Target, the protein component of ribonuclease P from an Anaerolineae bacterium: MQRARRIASAADFAIVRQQGRAYRDAGLVLLVRANGGDCTRFGFVTSKRLGGAVVRNRLRRLMREAARNSAAEMEPGFDVVAIATKAAVGLGYQEIRESFRSLSRKAGLMVDAS

Starting design, a minibinder of 74 residues: SLKELLYEVFDEDDEHAEEILEAVRRGDVRVLKGKVYHARRALRDPSLTPKLRRFFRRLIEKLEEAIEEIERRQ

Predicted structure:
């Protein structure tokens, strides 16, 4: 079972942010890049424009939890960076999770049950 | 400066950029050497854009300068 992992390297994170393919909706942007490995890893971004530290930390936690709860259902081998938009401010966990999963499906990251 | 270089690629409140800047402020050579290692490995990627290749080269230079200065102070 795949567990959610963090993109720990600043270098790898920079590459995904600059060269990843974008999938977006009102609440989130996902940047996705194949990593050549056997695990999918996640990073999370909240710009200062979204609000103060409390707001940004909350959004990061919600996105991280959405990724953690989805990882077992996702294709391995990708680096994924989730970016909260202004529209994400005020959303609850379920709204963030649905956005994350919807964009992941559009990106081909969700494993179909058979 | 290191800060200006980092902000060419990262947002100002990005956790990765902040980790590097904080490691410099507290003199954490171990963390900084790790960042150099990963930047050097990144330069092996043939798919890097010219922008990212220049970024990593400059980042290595700035980090090594910071490490040398920290070690000189101690």

The site centered on a helix near the target's N-terminus, where A10, A11, F13, A14 and I15 offered a nonpolar surface, followed by R17, Q18 and Q19. The loop from R6 to S9 led into this helix, and the basic residues R33, K48, R56, R60 and R64 lay nearby. All structures and outcomes described here came from computation, and no affinity was measured.

In the starting model, the binder's V9, F10, L48, L52 and F56 covered the target helix. Its acidic residues D11, D13, E15 and D45 formed salt bridges with the target's R17, R56, R6 and R33, respectively. Binder H16 hydrogen-bonded to the backbone of target I7, while the backbone of binder S47 and T49 engaged target Q19. A script chose the changes, and each step was made on the running best and compared with it.

The first step, L48R, was predicted to be strongly deleterious. The leucine, in the loop before the binder's fourth helix, had rested against target I15. With arginine there, the complex could not be modelled with confidence, so no new contacts could be assigned. A plausible reading was that a charged group made a poor partner for isoleucine, particularly on a target already rich in positive charge. Leucine was retained.

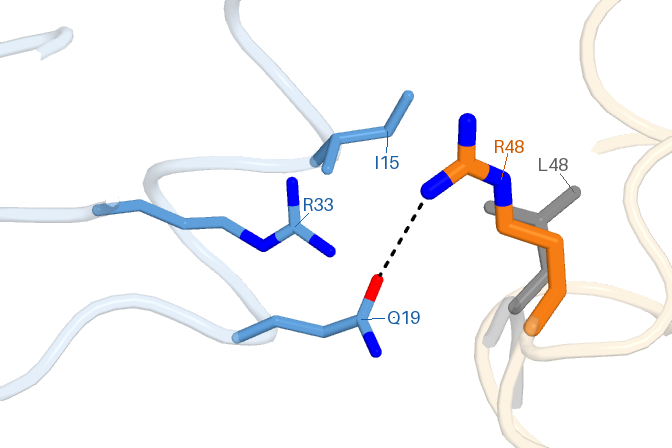
The binder change L48R is shown near target I15, Q19 and R33, with the old side chain in gray, the new one in orange and target residues in blue. The close-ups each come from a single predicted structure, whose polar contacts are dashed; the text follows the consensus of the predictions, so the two can differ.

In the second step, D14N was expected to enhance affinity. The aspartate, in the acidic loop between the binder's first and second helices, had only grazed target F13 and R17. Asparagine settled against F13, and binder H16 gained contact with target S9. An amide is about the size of a carboxylate but costs less to withdraw from water, which may have suited a position beside an aromatic ring. This variant became the running best.

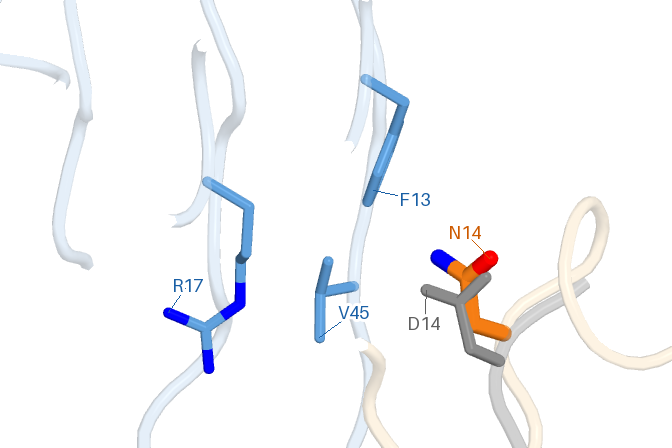
Binder D14N is shown with target F13, R17 and V45.

The third step introduced T49R, and predicted binding was stronger. Both threonine and arginine lay against target Q19 and hydrogen-bonded to it through the binder's loop backbone, so the contacts did not explain the gain. The long, polar arginine may have suited the partly exposed surroundings of the glutamine, or influenced the shape of the loop. R49 was carried forward.

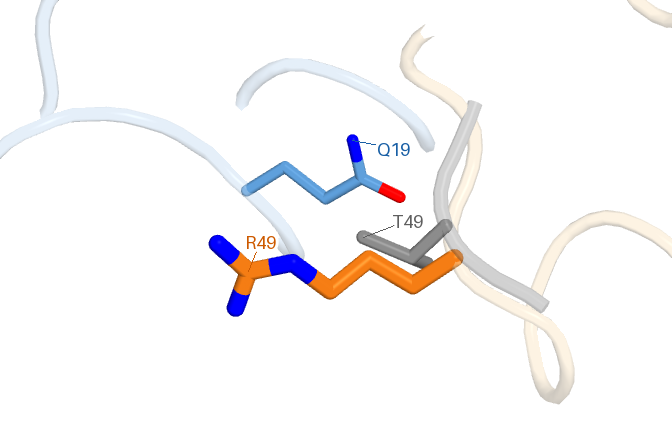
Binder T49R is shown beside target Q19.

The fourth step combined D13H/R49T, and the predicted effect was strongly negative. In the running best, binder D13 formed salt bridges with target R56 and R60, and binder R49 lay against target Q19. The variant yielded no reliable model of the complex. Histidine removed a negative charge from beside the arginines, a likely source of harm, but the return to threonine also undid the preceding gain, and the loss could not be apportioned. Both changes were discarded.

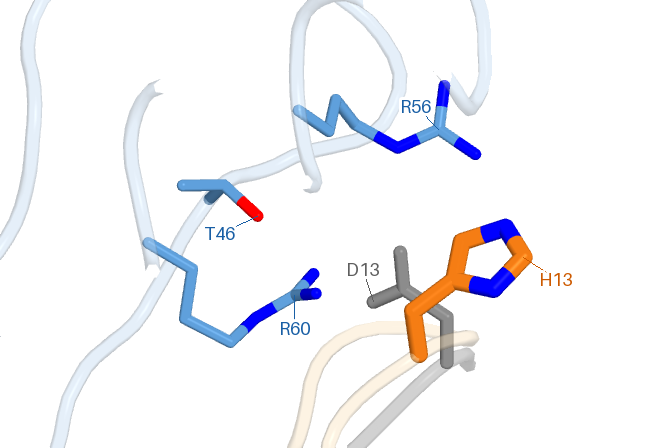
The D13H change in the binder is shown with target T46, R56 and R60.

With N14D/H16Y, the fifth step, the binder was predicted to bind much more weakly. The restored aspartate touched target F13 and formed a salt bridge with R17. At the start of the binder's second helix, histidine had met target A8, A10 and F13 and hydrogen-bonded to the I7 backbone. Tyrosine kept that bond and lay against R6, I7, S9, A10 and F13, but left A8.

The contacts therefore looked richer despite the poorer prediction. Reversing D14N probably contributed, and the larger ring may have fitted poorly against the target loop, although H16Y was not tested alone. The running best kept N14 and H16.

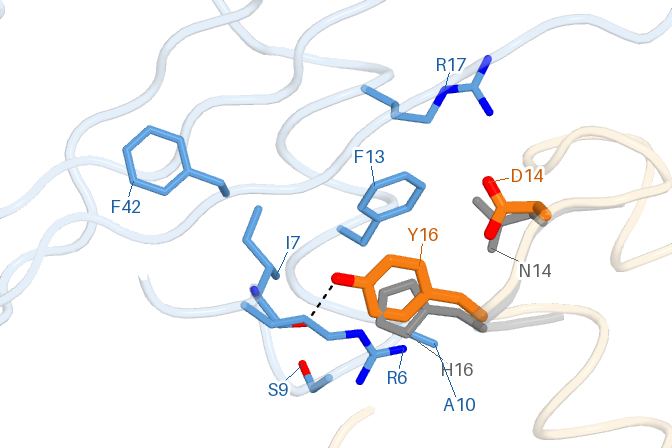
Binder H16Y and N14D are shown among target R6, I7, S9, A10, F13, R17 and F42.

The sixth step, R49L, was expected to reduce affinity sharply. Leucine preserved the backbone hydrogen bond and the close contact with target Q19, so once more the contacts offered no explanation. Arginine had now outperformed both threonine and leucine, suggesting that this position valued length combined with a polar or charged tip. R49 stayed.

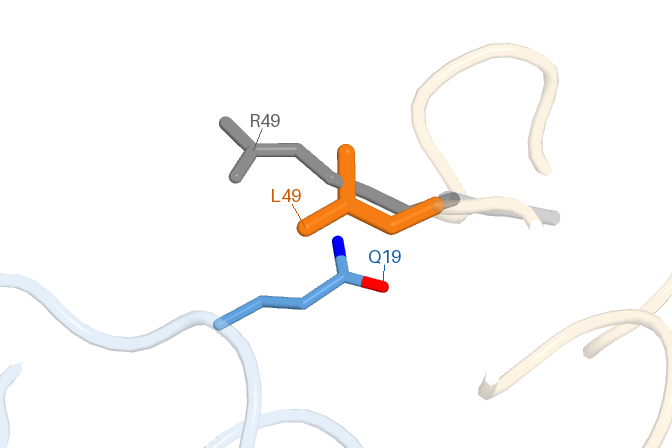
Binder R49L is shown next to target Q19.

In the seventh step, F10L/L48V was predicted to be beneficial. Binder F10, just beyond the first helix, had covered target A10, F13 and A14, whereas leucine touched only F13 and A14. Valine at binder position 48 maintained the contact with target I15, and binder D11 newly reached target V45. Both changes reduced bulk while preserving nonpolar character, perhaps letting the binder sit more comfortably on the target helix. Neither could be credited separately, and both entered the running best.

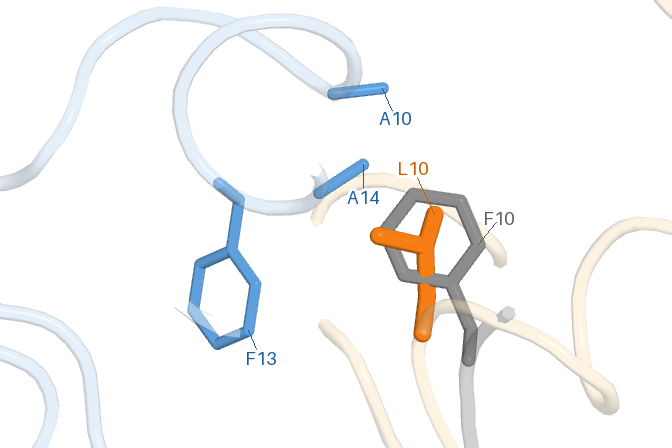
The F10L change in the binder is shown against target A10, F13 and A14.

For A42V, the eighth step, predicted binding was far weaker. The alanine, in the binder's third helix, had been in marginal contact with target A11 and I15. Valine made firm contact with I15, but binder V48 lost that same partner and binder F56 lost target A14. The backbone hydrogen bond of binder V9 moved from target Q18 to R17, and binder L10 gained target A10. These shifts suggested that the branched side chain acted as a wedge, making its own contact at its neighbors' expense. Alanine was kept.

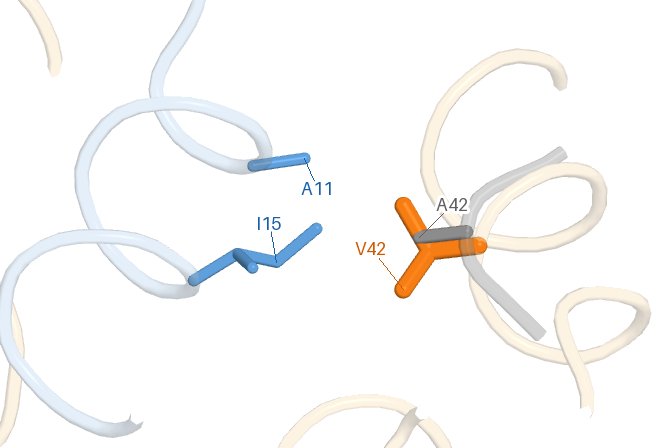
Binder A42V is shown with target A11 and I15.

The ninth step paired E12D/F56Y and had a negative predicted effect. Shortening binder E12, in the acidic loop, replaced its salt bridge to target K48 with a hydrogen bond to that lysine's backbone. Binder F56, in the fourth helix, had spanned target A11, A14 and I15, while tyrosine kept only A11 and hydrogen-bonded to its backbone. Binder V48 also lost target I15.

New contacts from binder D11 to target R17, and from binder D13 to target T46 and R56, evidently did not compensate. Either the shorter acid or the hydroxyl placed on a nonpolar surface could have been responsible, and neither change was adopted.

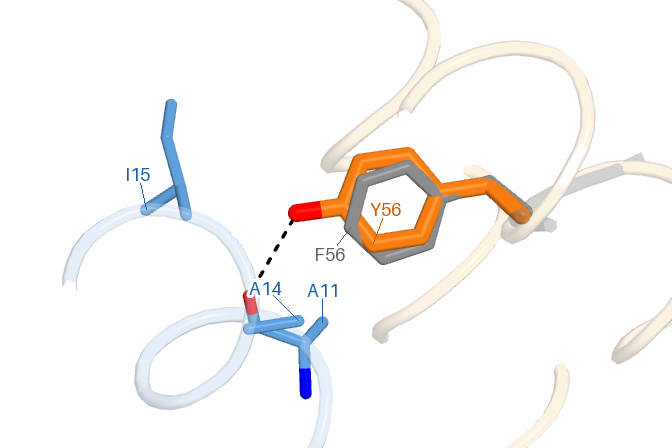
The F56Y change in the binder is shown beside target A11, A14 and I15.

The tenth step, S47T, was predicted to be neutral. Like serine, threonine at this loop position hydrogen-bonded to target R33 and, through its backbone, to target Q19. The hydroxyl was conserved, and the added methyl group apparently neither helped nor hindered. The running best retained serine.

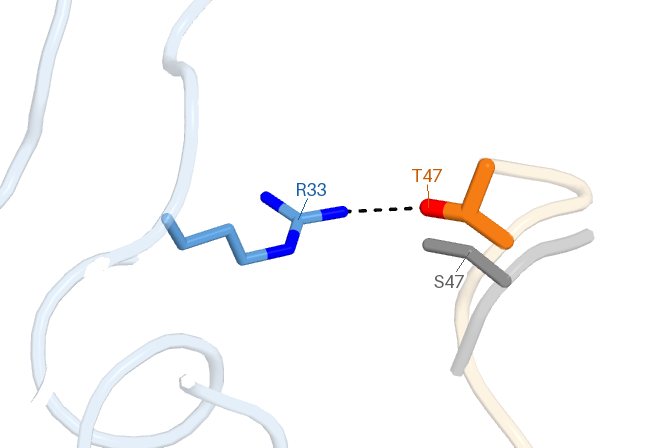
Binder S47T is shown with target R33.

The eleventh step introduced G34H/K35H, and the design was predicted to bind more tightly. Neither original residue, in the binder's third helix, had made persistent contact with the target. H34 now hydrogen-bonded to the backbone of target A8, while H35 lay against target S9 and A10 and hydrogen-bonded to the A10 backbone. Binder L10 also regained target A10.

Histidine offers both a flat surface and hydrogen-bonding nitrogens, a combination suited to small residues with accessible backbone. Replacing a helical glycine and removing a lysine near a basic target may also have helped. The individual contributions were unresolved, and both histidines were carried forward.

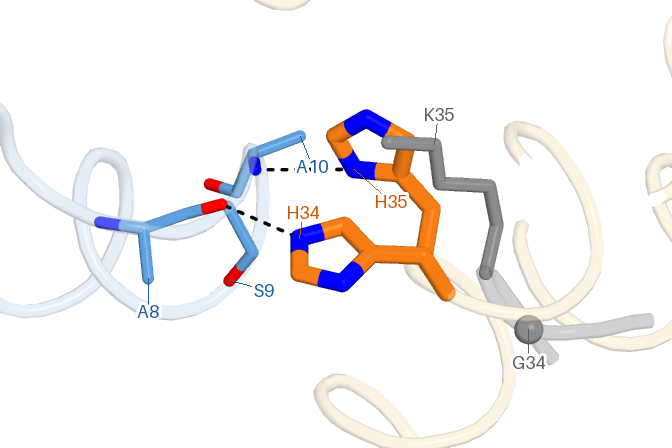
Binder K35H and G34H are shown alongside target A8, S9 and A10.

In the twelfth step, S47T was tried on the new running best and again left predicted binding essentially unchanged. The hydrogen bonds to target Q19 and R33 persisted, supporting the view that either small hydroxyl residue could serve. Serine remained.

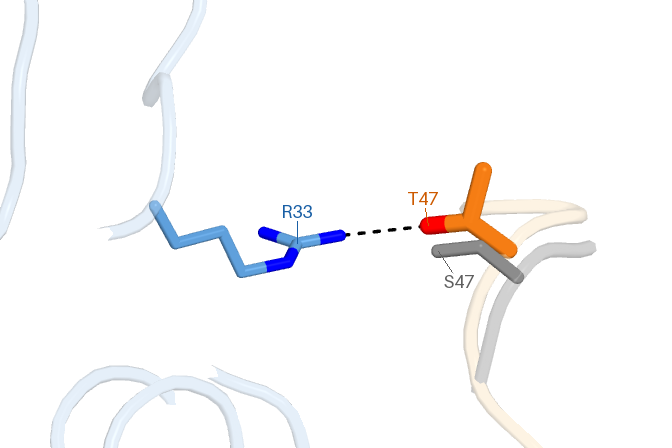
Binder S47T is shown near target R33 in the design containing H34 and H35.

A39Y, the thirteenth step, was expected to reduce affinity. The alanine, one turn along the third helix from binder H35, had only brushed target A11. Tyrosine lay against target A10 and A11, and binder D11 gained contact with target R17. However, binder H34 lost its hydrogen bond to target A8, H35 lost target S9, and V9 no longer rested against target Q18. As at position 42, extra bulk appeared to displace existing interactions, and alanine was retained.

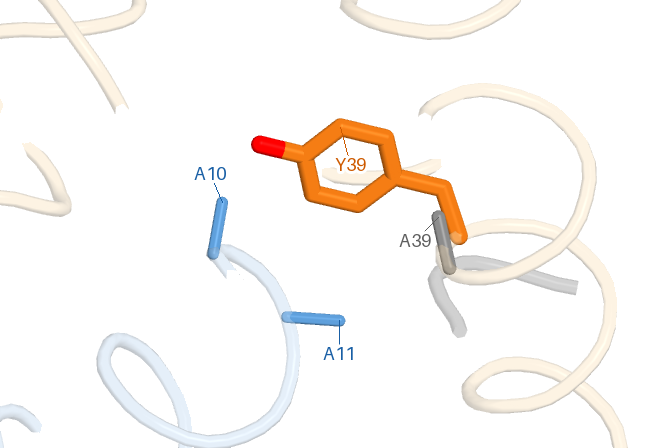
Binder A39Y is shown against target A10 and A11.

The fourteenth step, A17V, had no appreciable predicted effect. Neither side chain at this position in the binder's second helix made sustained contact with the target, which probably explained the indifference. The change was not adopted.

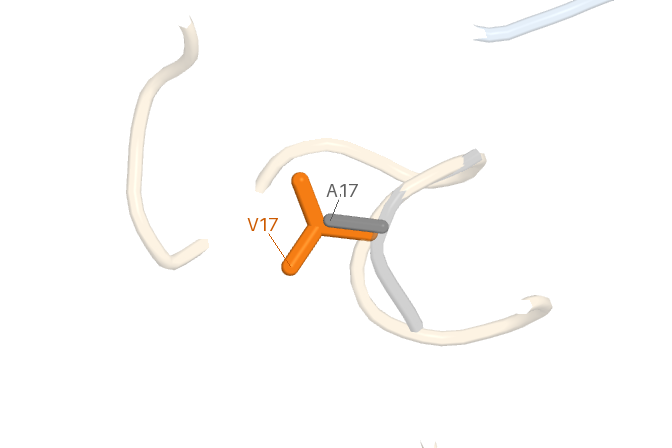
Binder A17V is shown with no target residue close enough to be drawn.

In the fifteenth step, S47T/F56L was predicted to bind about as tightly as the running best. Threonine again preserved the bonds to target Q19 and R33. Leucine at binder position 56 kept target A11 but gave up A14 and I15. Binder F55 came into contact with A14, perhaps offsetting that loss, while binder H16 lost target A8. Since S47T alone had been neutral in the predictions, the smaller nonpolar residue at 56 appeared to be tolerated. The running best stood.

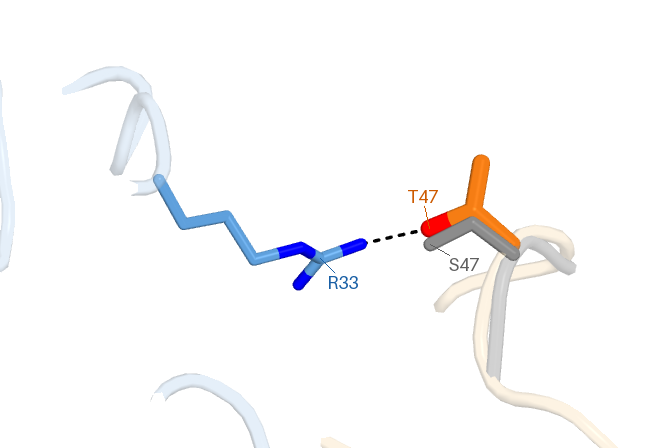
The S47T change from S47T/F56L is shown with target R33.

Predicted binding also held steady in the sixteenth step, F56L/I70V. Binder L56 again touched only target A11, with binder F55 taking up target A14 and binder H16 releasing target A8. Position 70, far along the fourth helix, had no lasting target contact as either isoleucine or valine. The result reinforced the inference that position 56 did not need an aromatic ring, but neither change was kept.

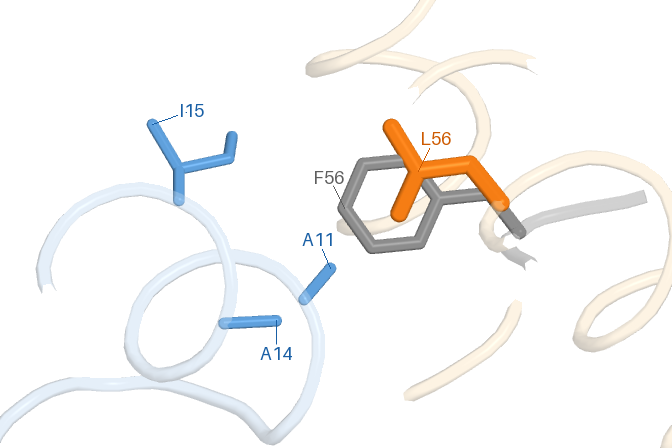
The F56L change from F56L/I70V is shown beside target A11, A14 and I15.

The seventeenth step, F55W, was predicted to be neutral. Phenylalanine at this position in the fourth helix had scarcely reached target A14. The larger tryptophan lay against it, but binder F56 lost its own contact with A14. The neighbors seemed to trade coverage of the same small patch without net gain, and F55 was retained.

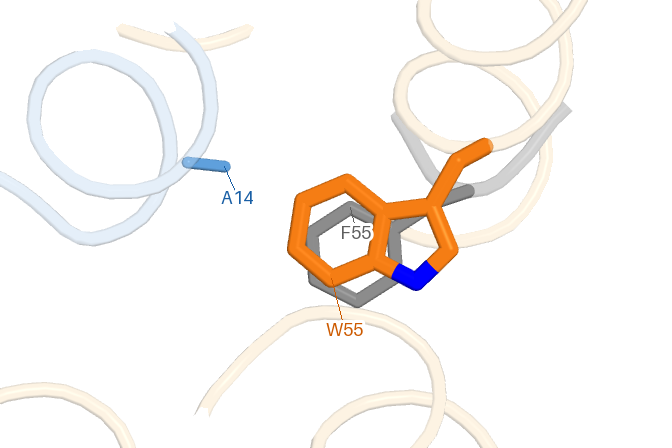
Binder F55W is shown with target A14.

The best design overall was the one reached in the eleventh step, carrying F10L/D14N/G34H/K35H/L48V/T49R. Its interface was modelled with confidence, and its predicted binding was much stronger than that of the starting design.

Final design: SLKELLYEVLDEDNEHAEEILEAVRRGDVRVLKHHVYHARRALRDPSVRPKLRRFFRRLIEKLEEAIEEIERRQ

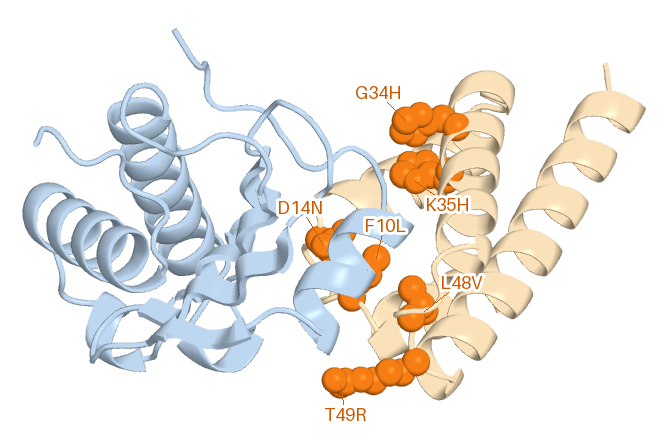
The whole final complex is shown with the target in pale blue, the binder in pale orange and the side chains that differ from the start as orange spheres.

For this target, the predictions favored nonpolar side chains over the helix face from A10 to I15, supplied by binder V9, L10, V48, L52 and F56, with leucine also acceptable at 56. They favored leaving binder positions 39 and 42 as alanine, since larger residues there disturbed neighboring contacts. Along the target's A8 to A10 stretch, they favored the binder's H34/H35 pair, which joined H16 and H38 in covering this edge of the site.

Around that center, the favored design matched the target's positive charge: binder D11 met target R17, E12 met K48, D13 met R56 and R60, E15 met R6 and R64, and D45 met R33. Charge preference was nevertheless local, with neutral asparagine preferred at binder position 14, near target F13, and arginine at 49, beside target Q19. Serine and threonine served equally at 47.

The predictions argued against arginine at binder position 48, leucine at 49 and added bulk at 39 or 42. Less certainly, because each was tested with another change, they discouraged removing the acid at 13, shortening it at 12, or placing tyrosine at 16 or 56. Added contacts were no guarantee of stronger predicted binding, especially when they displaced those already in place.